Client: The target is a bacterial acylphosphatase, a small enzyme that hydrolyses acyl phosphates. My binder is a nanobody directed at a site made mostly of beta strands.

The target sequence is: MVTRQRIIFQGRVQGVGFRARTSMIASYYAITGWVRNEPDGTVMLEAQGDEQTLDKFLDELRRKTSGLVEREIHAHVRTVKDESTFEIVSTLHSKTQW

The starting nanobody is: QVQLQESGGGLVQAGGSLRLSCTTSGFTSNNYAVSWFRQAPGEEREFVGAIFLSDGSTYYADSVKGRFTISRDNAKNTFYLQMNSLKTEDTAVYYCAAGRLVRNILIVSERPDYWGQGTQVTVSS

Structure prediction before any mutation:
């Protein structure tokens, strides 16, 4: 079953190579999505793929980022049609444009 | 074990503000999140936001970020949802809920263990 998860990572997750590490690990799995630094100091990940594949990817990410992540917030979100890549994306400020 | 009760719902004009309260009891540790959910007629229950008891950190759904704020009154075990810049689409029954966290993971799509009875918020144009 193809699902999409949004995960917010809280902790010492910016300025430590977290996004690059996430993208590298993602390249070994059949998943698509993106990872982004947020203005509040967190990292947001959206990852889409088979549920078991997502679980394995997240388990490896947790192992490879041990000690950096204090908290995760998970949400199921709507799948994105025709997504074929996993990307590091720029921080978005549109919702904080005051 | 954990008990929650919402109050403060009512009728408010669009653009207005309203503060909901969630009175709680029975927490045995700080290993919980208190969450607000809402449900409009004919819609599924929607996550609004959460506060973590361990450190007071908060998280908000995109639809309410910047307009809603969750806080805690340490003296009374009361949690607040401050709703500003209300829109007609914010009309719903609002619930506070609490769930024990496993490994500090909050899954917003999962039903928390404990729920209040709900309070109606109606935003008129």

How do they meet?

Consultant: The nanobody's CDR3 loop pairs backbone to backbone with the target strand carrying Glu72 and His74, while CDR2 covers target Arg71 and Ile73. Numbering is sequential along each chain and follows no antibody scheme. All structures and outcomes here are computed, so experiments might show something different. Each mutant is compared with the baseline, the best design so far.

Client: What does changing binder tyrosine 59 to serine do?

Consultant: Tyr59, in CDR2, rests against target Ile8 and Ile73. The mutant ranks far lower and has no reliable predicted placement. Serine is probably too small and polar to cover that hydrophobic patch.

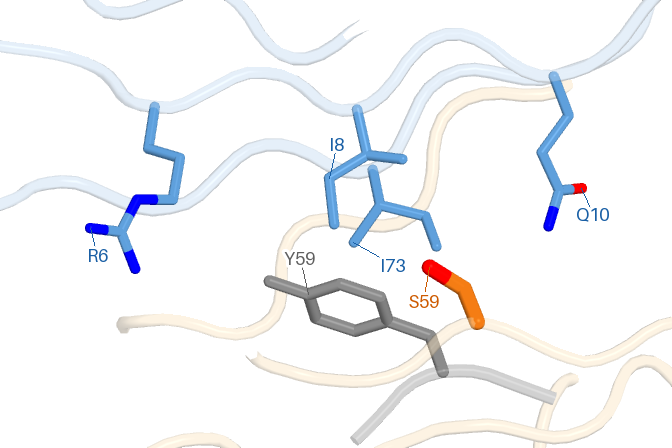
Tyrosine 59 to serine near target Arg6, Ile8, Gln10 and Ile73, with the old side chain gray, the new one orange and target residues blue. Here and below, any dashes link polar atoms that lie close in one sampled model; the text goes by what most predictions agree on, which may be fewer bonds.

Client: And serine 54 to glutamate?

Consultant: Ser54, also in CDR2, hydrogen bonds to target Arg71. Predicted affinity rises, and this becomes the baseline. Glu54 forms a salt bridge with that arginine, and the charge pairing likely explains the gain, even though binder Leu106 loses contact with target Ile73.

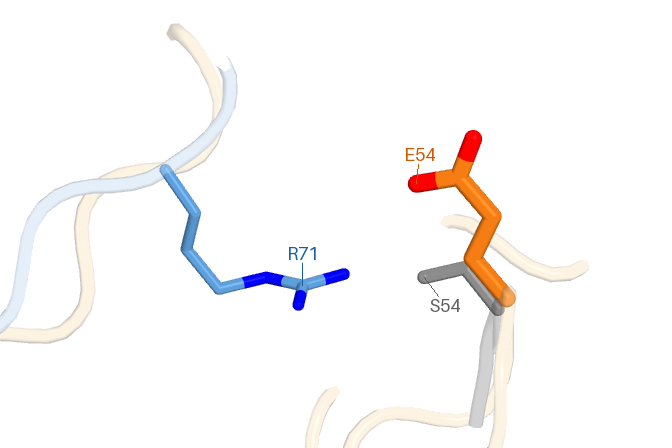
Serine 54 to glutamate beside target Arg71.

Client: What about aspartate 113 to asparagine?

Consultant: Asp113 lies in CDR3 and has no lasting contact with the target. The ranking hardly moves, so the baseline stays. Asn113 makes no steady contact either, which suggests the charge here matters little. Elsewhere, binder Leu106 regains its contact with target Ile73.

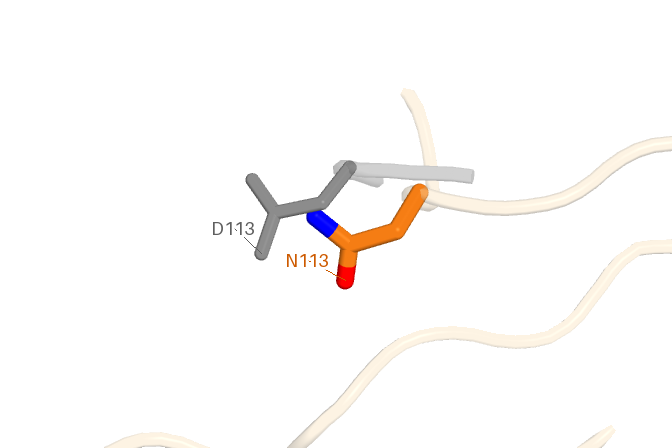
Aspartate 113 to asparagine, with no target residue near enough to draw.

Client: How does asparagine 104 to valine fare?

Consultant: Asn104, in CDR3, hydrogen bonds to the backbone of target Glu70 and pairs its own backbone with that of target Glu72. The predicted effect is strongly negative. No convincing complex emerges, perhaps because valine's branched, nonpolar side chain fits poorly against exposed polar backbone.

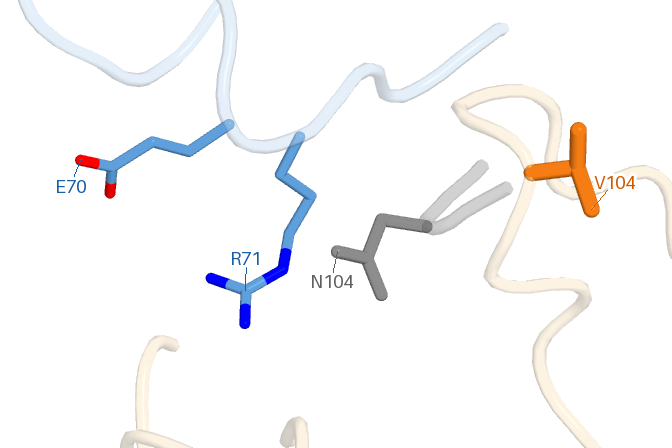
Asparagine 104 to valine, overlaid on the earlier design's pose, near target Glu70 and Arg71.

Client: What happens with serine 109 to aspartate?

Consultant: Ser109, in CDR3, only grazes target His76. The edit is computed to be favorable and joins Glu54 in the baseline. Asp109 hydrogen bonds to both the backbone and side chain of that histidine, plausibly securing this end of the paired strands. Binder Leu106 also settles back against target Ile73.

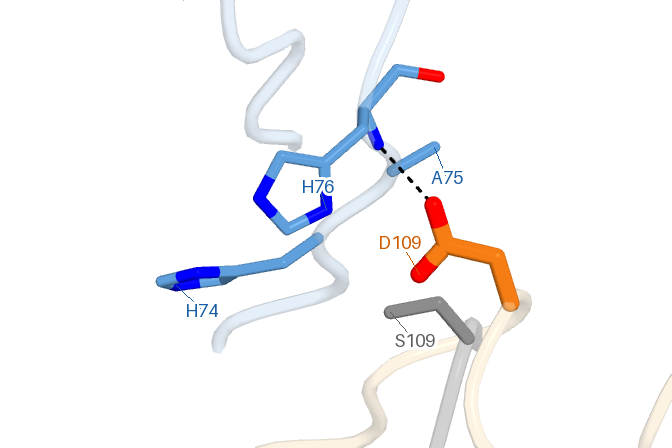
Serine 109 to aspartate beside target His74, Ala75 and His76.

Client: And serine 57 to threonine?

Consultant: In the baseline, Ser57 of CDR2 hydrogen bonds to target Arg71. Predicted affinity is about the same, and the edit is not kept. Thr57 merely brushes target Gln10 and Arg71, so the serine's bond appears dispensable.

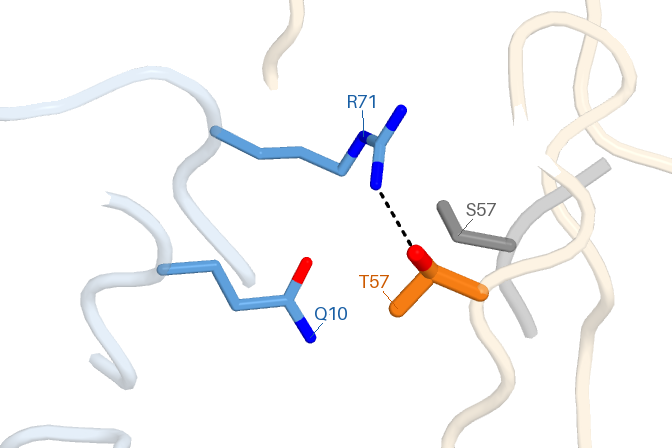
Serine 57 to threonine near target Gln10 and Arg71.

Client: What does valine 108 to proline do?

Consultant: Val108, in CDR3, makes a backbone hydrogen bond with target His74 and sits against target Ala75. This mutant is a much poorer predicted binder. Pro108 touches target Ile73 instead, and binder Asp109 loses its bond to the target His76 side chain. Proline has no backbone amide hydrogen to donate, so it likely disrupts the strand pairing.

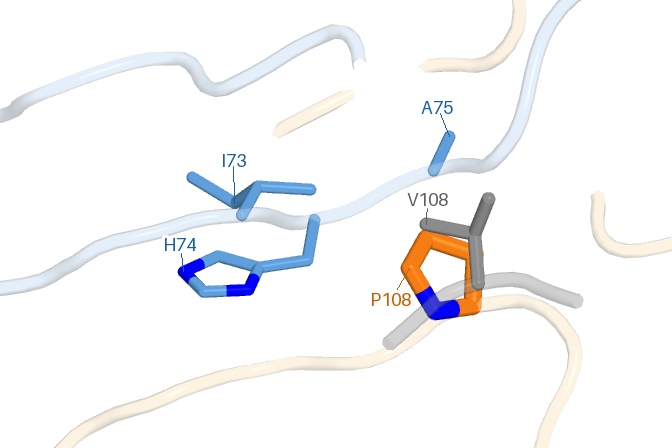
Valine 108 to proline beside target Ile73, His74 and Ala75.

Client: How about isoleucine 105 to valine?

Consultant: Ile105, in CDR3, lies against target Glu72 and His74. The predicted effect is neutral, leaving the baseline unchanged. Val105 touches the same residues, so a slightly smaller branched side chain seems sufficient.

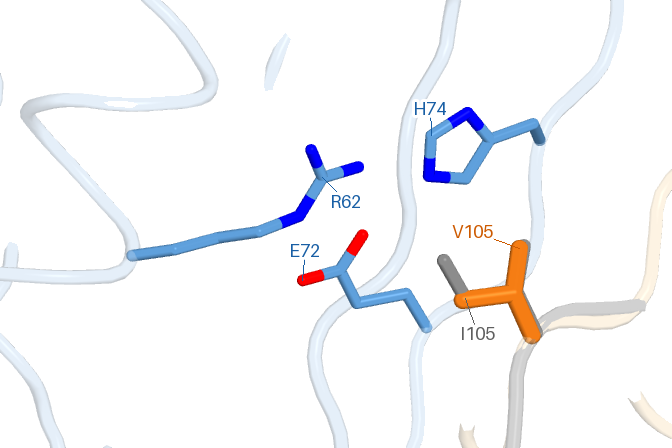
Isoleucine 105 to valine near target Arg62, Glu72 and His74.

Client: And phenylalanine 52 to glutamine?

Consultant: Phe52, in CDR2, presses against target Arg71 and Ile73. Predicted affinity falls sharply, and the nanobody's position becomes uncertain. A flexible, polar glutamine probably cannot replace the ring's broad nonpolar face.

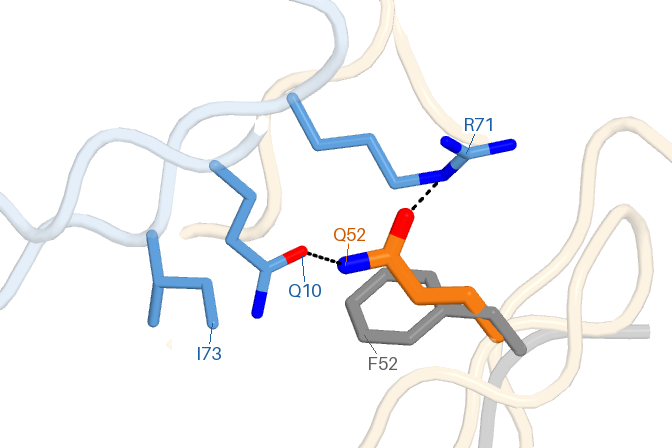
Phenylalanine 52 to glutamine near target Gln10, Arg71 and Ile73.

Client: What comes of serine 57 to glutamate?

Consultant: This replaces the serine that hydrogen bonds to target Arg71. The mutant ranks about level with the baseline and is set aside. Glu57 only skims the arginine and forms no salt bridge, possibly because binder Glu54 and Asp55 already engage it.

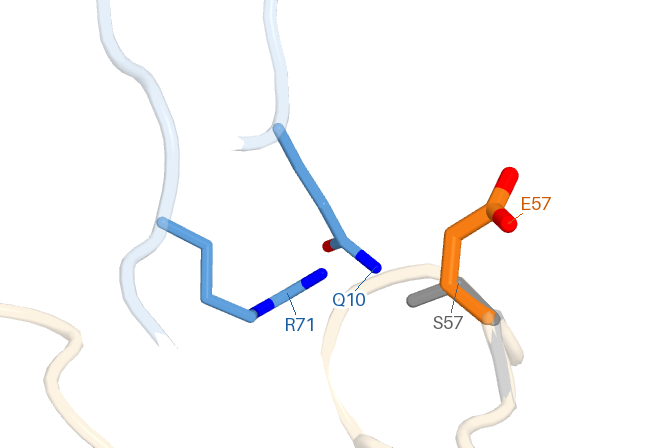
Serine 57 to glutamate near target Gln10 and Arg71.

Client: What about asparagine 104 to histidine?

Consultant: Asn104 bonds to the backbones of target Glu70 and Glu72. The edit is computed to be unfavorable. His104 keeps the pairing with Glu72 and leans on target Arg71, but loses the bond to Glu70. The bulkier ring may suit this spot less well than a compact amide.

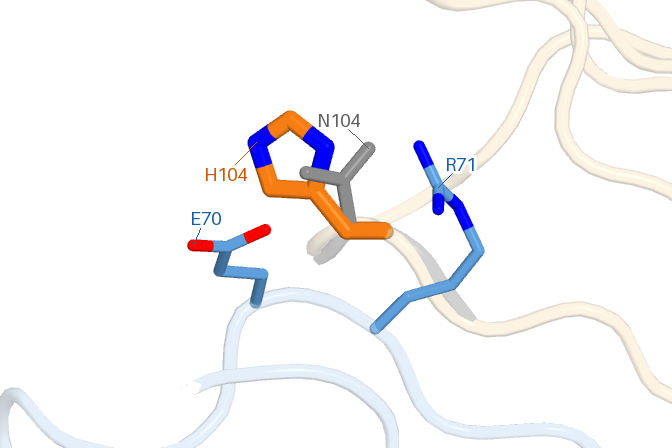
Asparagine 104 to histidine beside target Glu70 and Arg71.

Client: How does phenylalanine 52 to glutamate fare?

Consultant: The ring being replaced covers target Arg71 and Ile73. This mutant ranks far lower, with no dependable docking arrangement. Although the arginine is close, a negative charge apparently cannot make up for lost packing over the isoleucine.

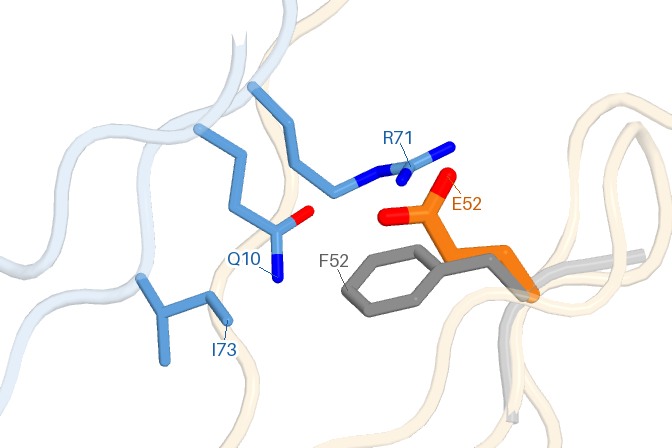
Phenylalanine 52 to glutamate, overlaid on the earlier design's pose, near target Gln10, Arg71 and Ile73.

Client: And leucine 106 to lysine?

Consultant: Leu106, in CDR3, pairs its backbone with target Glu72 and His74 while its side chain meets target Ile73. The predicted effect is strongly negative, and no well-defined complex results. Burying a charge against that isoleucine, near the target's positive Arg71, is likely costly.

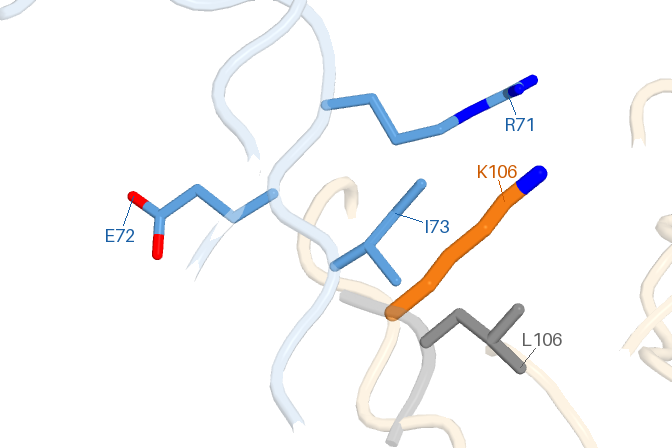
Leucine 106 to lysine near target Arg71, Glu72 and Ile73.

Client: What about leucine 106 to phenylalanine?

Consultant: Again, the leucine touches target Ile73 and pairs with the backbone on either side of it. Predicted affinity rises, and the edit enters the baseline. Phe106 preserves those contacts. Binder Leu101 now reaches target Arg71, while binder Asn104 loses its bond to target Glu70. The larger ring may cover the isoleucine more fully, though the contacts alone do not settle the reason.

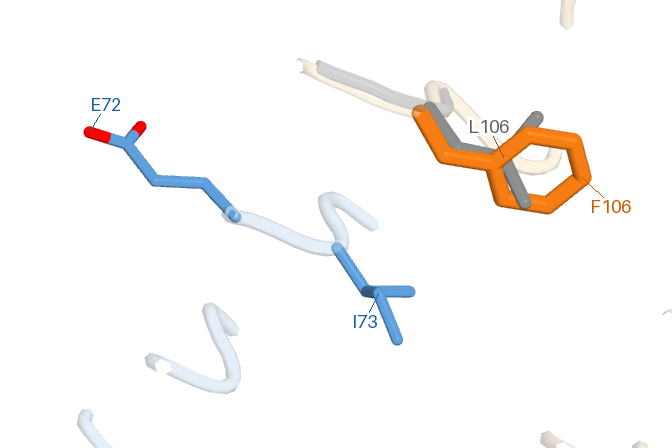
Leucine 106 to phenylalanine beside target Glu72 and Ile73.

Client: What does serine 57 to arginine do?

Consultant: Ser57 still hydrogen bonds to target Arg71. The ranking is essentially unchanged, so serine stays. Arg57 contacts target Gln10 and forms a salt bridge with target Glu70, but sits near the like-charged Arg71. Binder Asp55 also ends up near that negative glutamate, and binder Asp109 loses a bond to target His76. The gains and costs may cancel.

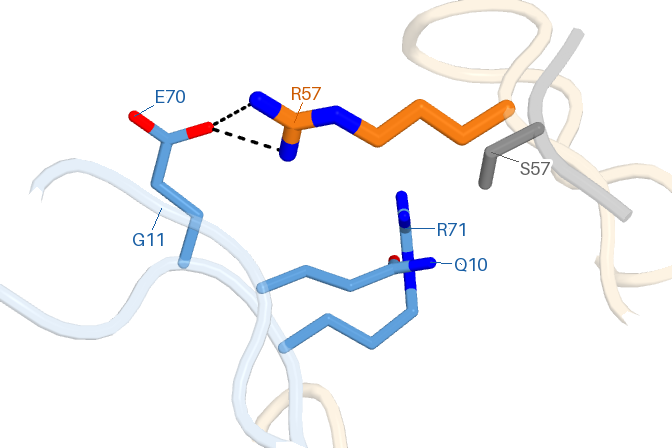
Serine 57 to arginine near target Gln10, Gly11, Glu70 and Arg71.

Client: And isoleucine 105 to serine?

Consultant: Ile105 lies across target Glu72 and His74. The mutant is a far poorer predicted binder. Ser105 scarcely reaches either residue. Since valine is tolerated, the position seems to need some nonpolar bulk, and branching may also help hold the strand shape.

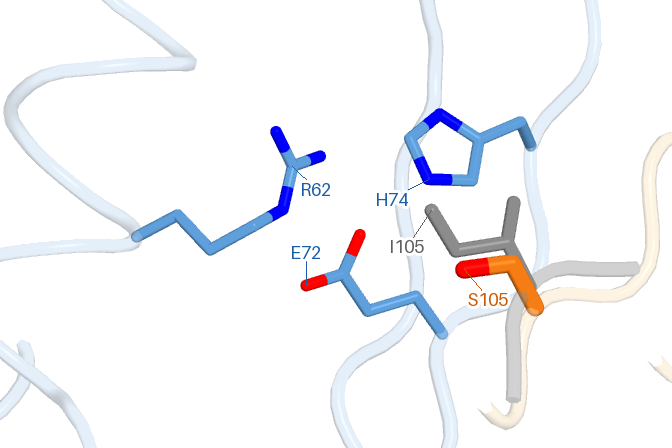
Isoleucine 105 to serine near target Arg62, Glu72 and His74.

Client: How about phenylalanine 52 to tyrosine?

Consultant: Phe52 sits against target Arg71 and Ile73. The edit is computed to be highly unfavorable, and the nanobody cannot be placed with confidence. Tyrosine adds only a hydroxyl, so the spot may lack room or a bonding partner for it. Together with glutamine and glutamate, this suggests polar groups are unwelcome here.

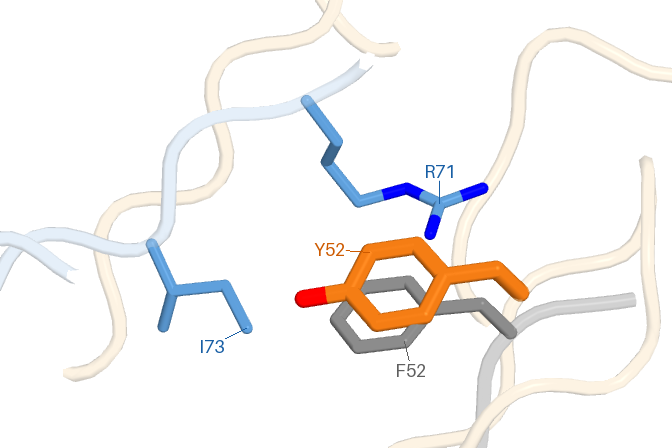
Phenylalanine 52 to tyrosine beside target Arg71 and Ile73.

Client: Which design ranks highest overall?

Consultant: The one combining serine 54 to glutamate, serine 109 to aspartate and leucine 106 to phenylalanine. It ranks far higher than the start, and its interface is predicted with confidence.

Its sequence is: QVQLQESGGGLVQAGGSLRLSCTTSGFTSNNYAVSWFRQAPGEEREFVGAIFLEDGSTYYADSVKGRFTISRDNAKNTFYLQMNSLKTEDTAVYYCAAGRLVRNIFIVDERPDYWGQGTQVTVSS

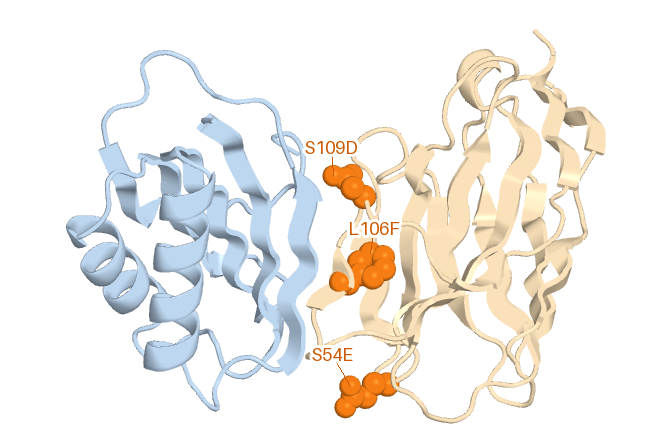
The whole final complex, with the target pale blue, the binder pale orange and side chains that differ from the start as orange spheres.

Client: So what does this target want from a binder?

Consultant: The predictions favor a CDR3 that pairs with the backbone of target Glu72 and His74 through binder positions 104, 106 and 108. Along that stretch, they prefer asparagine at 104, isoleucine or valine at 105, and a residue at 108 that keeps its amide hydrogen. They also favor aromatic cover over target Ile73, supplied by binder Phe52, Tyr59 and Phe106.

Around that core, acidic side chains suit the target where they reach a partner. Binder Glu54 and Asp55 meet target Arg71, binder Asp109 meets target His76, and the unedited framework Asp62 meets target Arg6. Binder position 57 tolerates varied side chains, and neutralizing 113 changes little.

The predictions argue against proline at 108, valine or histidine at 104, serine at 59 or 105, lysine at 106, and polar replacements for Phe52, even one as similar as tyrosine.